# Designing a minibinder against a Vibrio helicase

The target is a Vibrio helicase, or possibly one domain of it: MRLQVGGLTKKHLLKHLSKKGVQLNAFAQQLFDDDKVECADEIQSFFLTIKTPFDFGLYFGATLGEMIEAASTQNLSPCPLVVAPYLRLQEIDLAKGEYLTVVSSPLSNDKAYPRGLYLRDLDDGFWLRGFRCSDDCIFPPSKKFVFVSEIAKEC

The starting design is an 89-residue minibinder: SSAAAEGKKVFDELMTQINAVFADVEDKTEMNQQDDMNKSLGSLALQANAMYQKAKKGDSSLIDSTKTDVQENLKKVIAQADETAKANQ

Computed backbone of the complex, before any changes:
């Protein structure tokens, strides 16, 4: 899937999320409050793909590191963190309670600091949530993760 | 071999049960609460797989004990997920 990212300040991006009824948990708020989380003025296009640990042959669950390593052999890479809020602004059909986790590079070596963002649709609304993850956290084999496809090219 | 066939049957049964508990944990809890339960489930899957690899070589010695151990520990993970879900209410 193709996604355009950029052109909004962080303040305006958060305002658009709020207008769409998107809720943030405390970890997501912590990430957006961090000055190191920047929103680019330039609009960029990314080709996104969804992969599970199962898709990488990791049938018993996987760490993020294992998935990122496996993804790199398929020309897939972590997303810019800002992909998550822009993806949430799209009309994405998630099953109720299903997770869609955006794989990004860590902002901090502190394992208590939020590792990234995910989308979830629940009875109480649409969520953009942060999560914490040590290097050894295990994710289920069928859990969906978003990567950037490096083979995508504008014609 | 009959060990390989019995091992595959038990392995498939256990993996079905493990994956159902993975889904149950995800449904009942928040992502930030799941790490210990997911680690337990991954370890049980590795244990089931190790049993199956021996059964493929004709060694059925771990089939019964692995089935018992995995199913007992799945009950503990289910209880932990239920307890976590109650605490969130």
């Amino acid at each position: 899937m193709r996604l355009q990212v950029g052109g909004l300040t962080k303040k305006h991006l958060l305002k658009h999320l709020s207008k769409k009824g998107v809720q943030l948990n405390a970890f997501a708020q912590q990430l957006f409050d961090d000055d190191k989380v920047e929103c680019a003025d330039e609009i960029q296009s990314f080709f996104l793909t969804i992969k599970t640990p199962f898709d990488f042959g990791l049938y018993f669950g996987a760490t993020l590191g294992e998935m990122i390593e496996a993804a790199s052999t398929q020309n897939l890479s972590p997303c810019p963190l800002v992909v998550a809020p822009y993806l949430r602004l799209q009309e994405i059909d998630l099953a109720k309670g299903e997770y869609l986790t955006v794989v990004s590079s860590p902002l901090s070596n502190d394992k208590a600091y939020p590792r990234g963002l995910y989308l979830r649709d629940l009875d109480d609304g649409f969520w953009l949530r942060g999560f914490r993850c040590s290097d050894d956290c295990i994710f289920p084999p069928s859990k969906k993760f978003v990567f950037v496809s490096e083979i995508a090219k504008e014609c | 071999s009959s060990a390989a066939a019995e091992g595959k049957k038990v392995f498939d049964e256990l993996m079905t049960q493990i994956n159902a508990v993975f889904a149950d944990v995800e449904d009942k809890t928040e992502m930030n609460q799941q790490d210990d339960m997911n680690k337990s489930l991954g370890s049980l899957a590795l244990q089931a797989n190790a049993m199956y690899q021996k059964a493929k070589k004709g060694d059925s010695s771990l089939i019964d004990s692995t089935k018992t151990d995995v199913q007992e520990n799945l009950k503990k993970v289910i209880a932990q997920a239920d307890e976590t879900a109650k605490a969130n209410q």

The site on the target combines aromatic residues (F27, Y99, Y118 and F131), basic residues (R120, R129, R132 and K143) and loops that carry F60 and the stretch from D136 to P141. The binder approaches it with its first two helices and the loop that joins them. Every structure and outcome described here is computed, and none is measured. Each trial modifies the best design so far and is compared with it.

## The helices beside target residues 136 to 141

Trial 1 makes the change D35P in the binder's second helix, which is computed to be strongly unfavorable. Binder D35 rests against target C137 and sits near the like charge of target D136. Proline removes that possible repulsion, but the variant cannot be placed on the target with confidence. Proline lacks a backbone amide hydrogen and tends to distort helices, which probably costs more than the lost charge could repay.

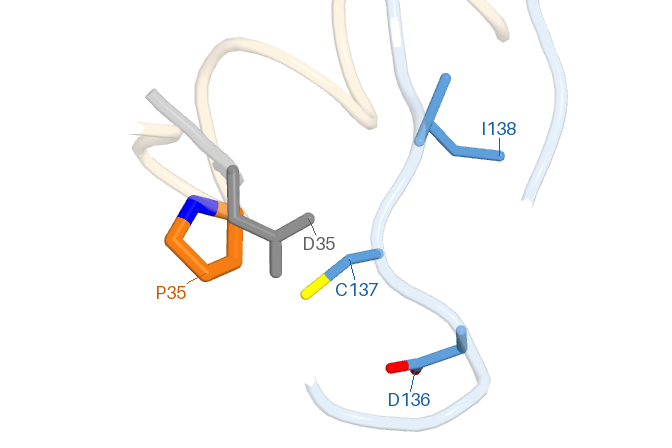
D35P is laid onto the earlier design's pose near target D136, C137 and I138, with the old side chain in gray, the new one in orange and target residues in blue. Only one of the repeated predictions is pictured each time, with dashes for its possible hydrogen bonds; the text counts only contacts that most of the models share.

In trial 2, N19T in the first helix is predicted to bind more weakly. Binder N19 only grazes target P141, and threonine makes no consistent contact. Elsewhere, binder D35 gains a hydrogen bond to target S134, while binder N38 and K39 lose their packing against target P140 and I138, respectively. Threonine branches close to the backbone and is a modest helix former, so it may shift how the helices sit. The starting design stays.

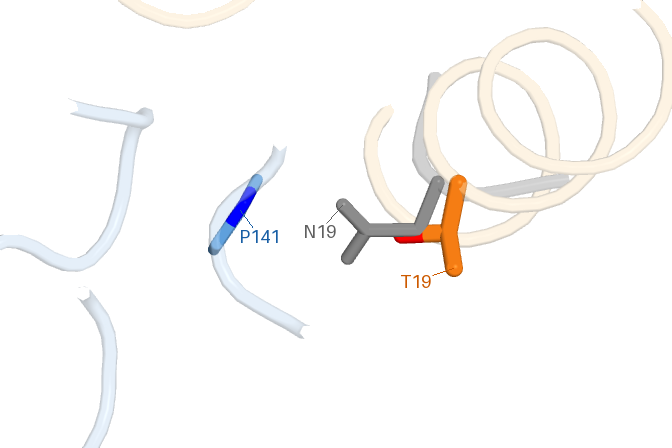
N19T is shown with target P141.

## The connecting loop and its flanks

Trial 3 pairs T29Y with M31L, and the predicted binding is much weaker. Binder T29, in the loop, uses its backbone to hydrogen bond with target Y99 and R120. Binder M31, at the start of the second helix, makes a backbone hydrogen bond to target Y99 and nestles in a largely aromatic pocket formed by Y99, Y118, F131, F139 and K143. The variant has no reliable bound arrangement. Tyrosine could disturb the loop, or branched leucine could fit the pocket poorly, and the trial does not separate the two.

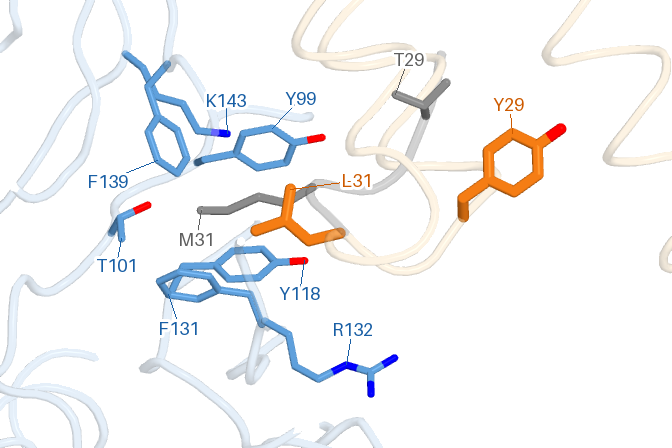
M31L and T29Y are shown with target Y99, T101, Y118, F131, R132, F139 and K143.

E30I, the change in trial 4, is computed to be highly unfavorable. Binder E30 forms salt bridges from the loop to target R120 and R129, and also lies against R129. With isoleucine, the binder's position becomes uncertain. A hydrophobic side chain offers the arginines neither charge nor hydrogen bonds, which suggests that this position needs a polar partner for them.

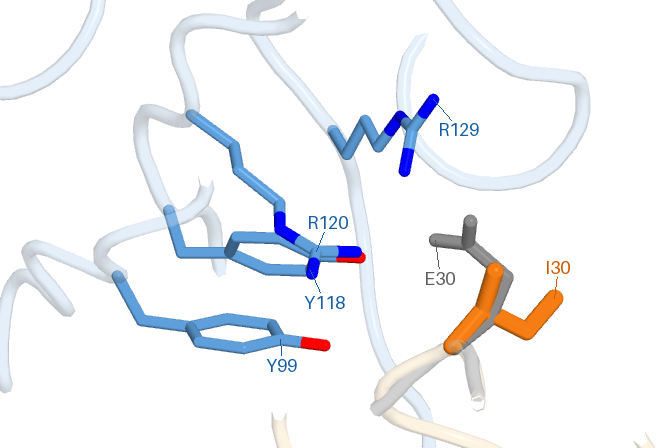
E30I is laid onto the earlier design's pose near target Y99, Y118, R120 and R129.

Trial 5 introduces E26P at the end of the first helix, and this design is predicted to bind far more weakly. Binder E26 hydrogen bonds through its backbone to target Y99 and R120, touches Y99 and P140, and forms a salt bridge with K143. No dependable complex emerges for the variant. Proline both removes the charge and restricts a stretch of backbone that the target reads directly, and either effect could account for the loss.

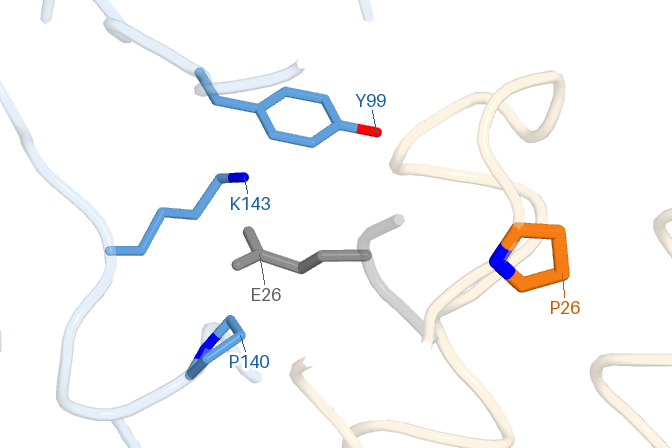
E26P is laid onto the earlier design's pose near target Y99, P140 and K143.

## The F60 patch and the aromatic pocket

In trial 6, N49H is computed to be very unfavorable. Binder N49, well along the second helix, lies against target F60, and histidine keeps that contact. The losses appear at a distance, where binder E26 gives up its backbone hydrogen bond to target Y99 and its contact with P140. The larger ring may nudge the binder out of alignment, but the local contacts do not explain so large a drop.

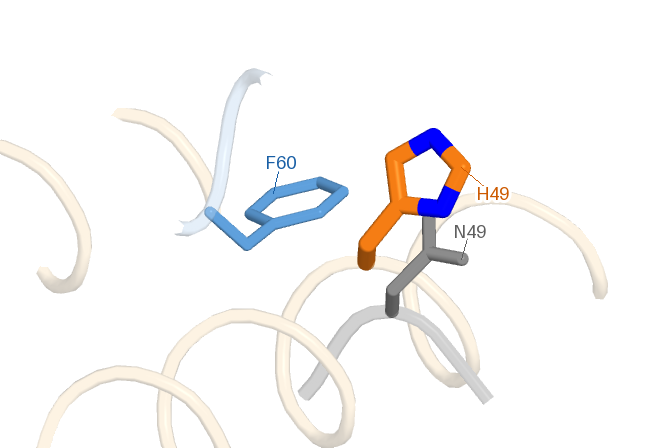
N49H is shown with target F60.

Trial 7 tests M31F alone, and predicted binding again weakens sharply. Phenylalanine keeps the backbone hydrogen bond to target Y99 and touches the same pocket residues as methionine. Binder E26, however, loses the same contacts with target Y99 and P140 as in trial 6. An aromatic ring might seem a natural match for an aromatic pocket, but it is bulkier and more rigid than methionine. One inference is that it fits only by displacing the neighboring part of the binder, so the starting design remains the best design so far.

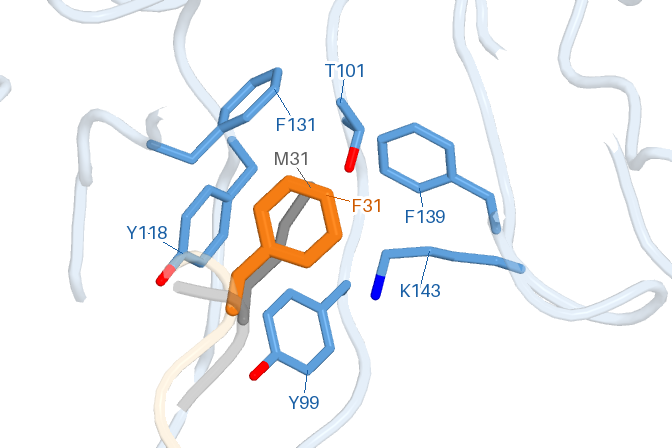
M31F is shown with target Y99, T101, Y118, F131, F139 and K143.

## The pocket and its charged rim

The charge reversal E26K in trial 8 is computed to be strongly unfavorable. It replaces the binder's salt bridge partner for target K143 with another positive charge, in a region that also holds target R120. The modelled complex is no longer trustworthy. Lysine is a good helix former and, unlike proline, leaves the backbone unrestricted, so this result points more directly to a need for negative charge at position 26.

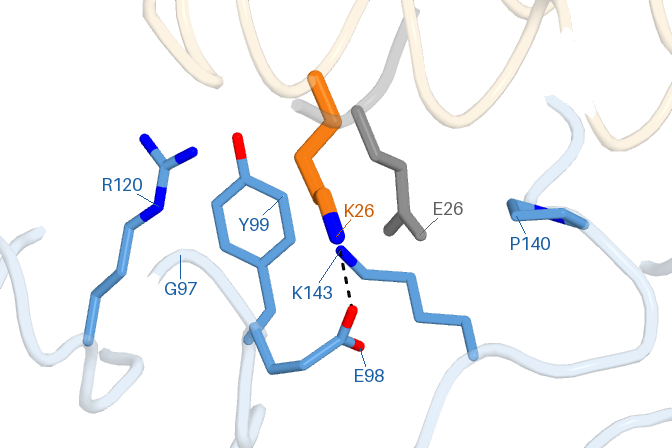
E26K is shown with target G97, E98, Y99, R120, P140 and K143.

Trial 9 combines E26D with N32D, and the variant is predicted to bind more tightly. Binder D26 keeps the backbone hydrogen bonds to target Y99 and R120, the packing against Y99 and the salt bridge with K143, although it no longer reaches P140. Its neighbor, binder D27, gains a backbone hydrogen bond to target R120.

In the second helix, binder N32 touches target F27 and F131 and hydrogen bonds to the backbone of G130 and R132. Aspartate gives up the F131 and G130 contacts and keeps the others, while adding packing and a salt bridge with target R132. That new charge pair is a plausible source of the gain, but neither change is tested alone. Both are carried forward in the best design so far.

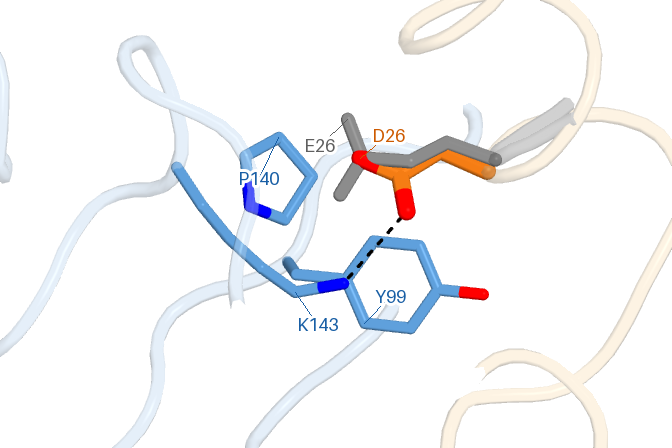
E26D is shown with target Y99, P140 and K143.

With F22M and M31V together in trial 10, binding is predicted to be much weaker. Binder F22, in the first helix, covers target P140 and P141, a typical pairing of an aromatic face with proline rings. Binder M31 now contacts target T101 as well as Y99, Y118, F131 and F139. The variant finds no well-defined placement. Methionine lacks the flat face of phenylalanine, and valine is probably too short to fill the pocket, so either change could be responsible.

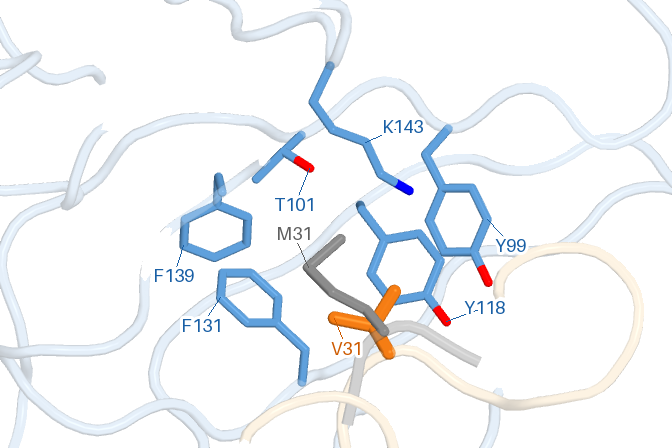
M31V is shown with target Y99, T101, Y118, F131, F139 and K143.

Trial 11 shortens a loop side chain with E30D, which is computed to be roughly neutral. In the best design so far, binder E30 forms a salt bridge with target R129. Aspartate preserves it and adds a hydrogen bond to target Y118, without a clear benefit. Together with E30I, this suggests that an acidic group matters more here than its exact reach. The change is not carried forward.

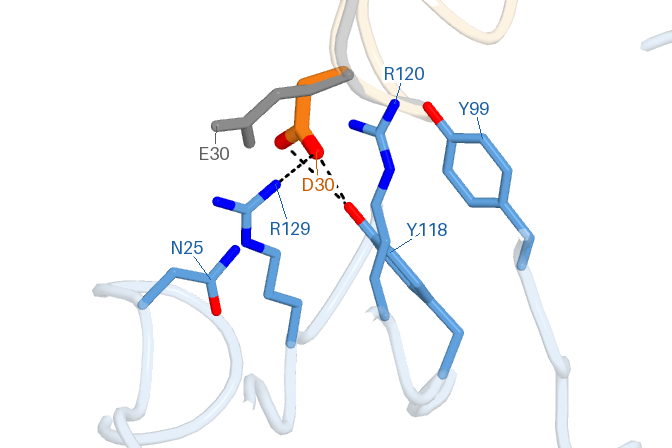
E30D is shown with target N25, Y99, Y118, R120 and R129.

In trial 12, the pair M31Y and Q34E is computed to be highly unfavorable. Binder M31 occupies the pocket, while binder Q34, a helical turn away, hydrogen bonds to target Y99 and K143. The prediction cannot settle on a position for this variant. Tyrosine brings the bulk of phenylalanine plus a hydroxyl that would be costly to bury. Glutamate could in principle pair with target K143, but it cannot donate hydrogen bonds as glutamine does and adds charge near binder D26. Their separate effects are unknown.

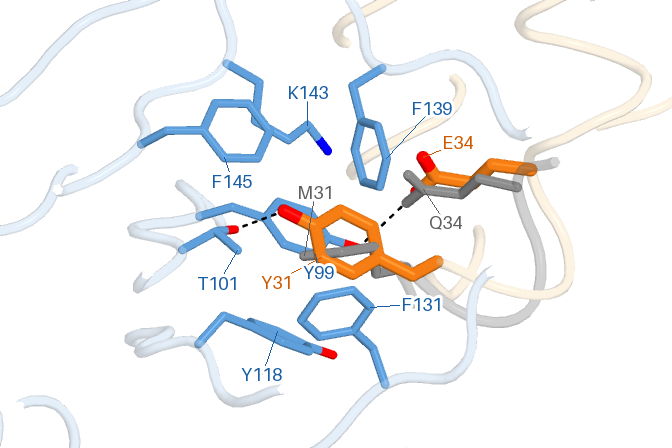
M31Y and Q34E are shown with target Y99, T101, Y118, F131, F139, K143 and F145.

Trial 13 makes D32Y and L46N, giving a design that is predicted to bind far more weakly. Binder D32 sits against target F27 and R132, holding R132 through a salt bridge and a hydrogen bond to its backbone. Binder L46 provides hydrophobic contact with target F60. The variant's binding mode is unresolved. Tyrosine removes the charge and asparagine puts a polar group beside an aromatic ring, so the damage could come from either end of the interface.

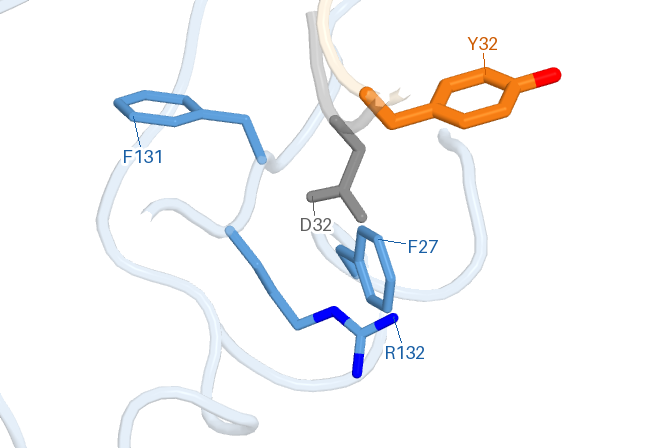
D32Y is shown with target F27, F131 and R132.

## The second helix along F60 and I138

G42H, in trial 14, is computed to be favorable. Binder G42 has no side chain and only brushes target F60. Histidine reaches both F60 and I138 and hydrogen bonds to the backbone of F60. Its ring appears to fill a gap between two target loops while supplying a polar partner for exposed backbone. Replacing a glycine may also steady the helix. The gain belongs to this single change, which joins the best design so far.

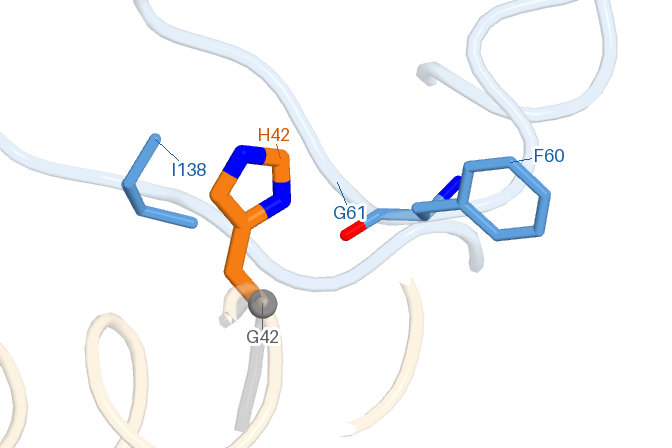
G42H is shown with target F60, G61 and I138.

Trial 15 combines N38I with K39R, and the result is predicted to bind much more weakly. Binder N38 hydrogen bonds to the backbone of target I138 and touches I138 and P140. Isoleucine adds contact with F139 but cannot make the hydrogen bond. At binder position 39, arginine keeps lysine's packing and salt bridge with target D136 and adds a hydrogen bond to its backbone, but loses contact with I138.

Binder D35 also moves away from target D136, losing its contact with C137 and a hydrogen bond to the I138 backbone. Leaving that backbone without its polar partners may outweigh the extra hydrophobic contact, although the loss cannot be assigned to one change.

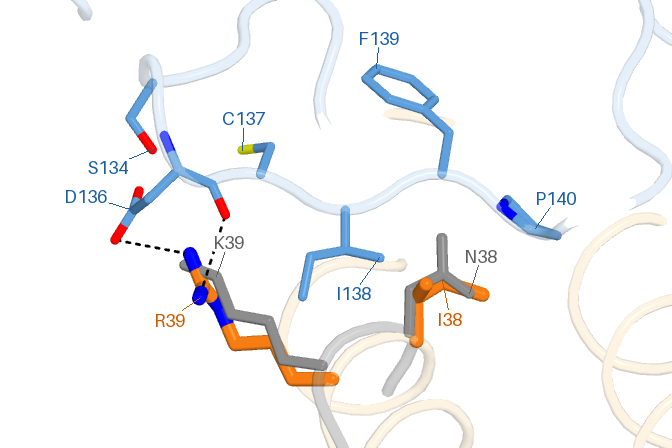
K39R and N38I are shown with target S134, D136, C137, I138, F139 and P140.

## The complete interface

The best design overall comes from trial 14 and carries E26D, N32D and G42H: SSAAAEGKKVFDELMTQINAVFADVDDKTEMDQQDDMNKSLHSLALQANAMYQKAKKGDSSLIDSTKTDVQENLKKVIAQADETAKANQ

It is predicted to bind much more tightly than the starting design, and its modelled interface is confident.

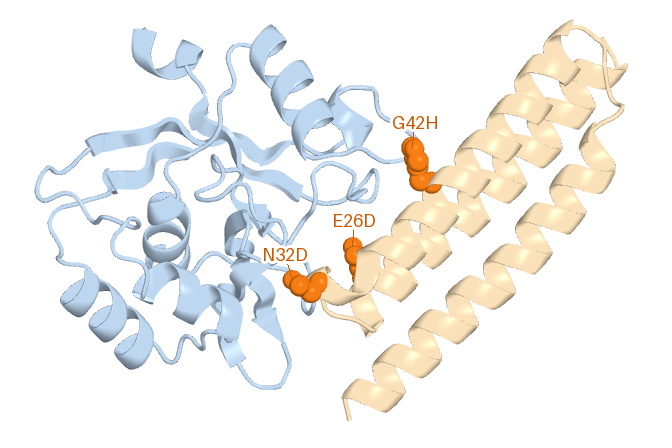
The whole final complex is shown with the target in pale blue, the binder in pale orange and the side chains that differ from the start as orange spheres.

## What this target wants from a binder

The predictions favor a flexible hydrophobic side chain at binder position 31, in the pocket lined by target Y99, T101, Y118, F131 and F139. Every variant that replaces this methionine fares much worse, though only phenylalanine is tested alone. Around the pocket, they favor acidic residues at binder positions 26, 30 and 32, facing target K143, R129 and R132, respectively. Either glutamate or aspartate serves at position 30. The binder backbone at positions 26, 27 and 29 hydrogen bonds to target R120, with 26 and 29 also engaging Y99.

Along the second helix, the favored design keeps Q34 as a polar partner for target Y99 and K143, D35 and N38 for the I138 backbone, and K39 for D136. Binder F22 covers target P140 and P141. Histidine at binder position 42 spans target F60 and I138, while binder F11, M15, A45, L46 and N49 complete the surface around F60.

The predictions argue against proline at binder positions 26 and 35, positive charge at 26, isoleucine at 30 and an aromatic ring at 31. They also disfavor threonine at 19 and histidine at 49, where a change at the edge of the site comes with lost contacts elsewhere.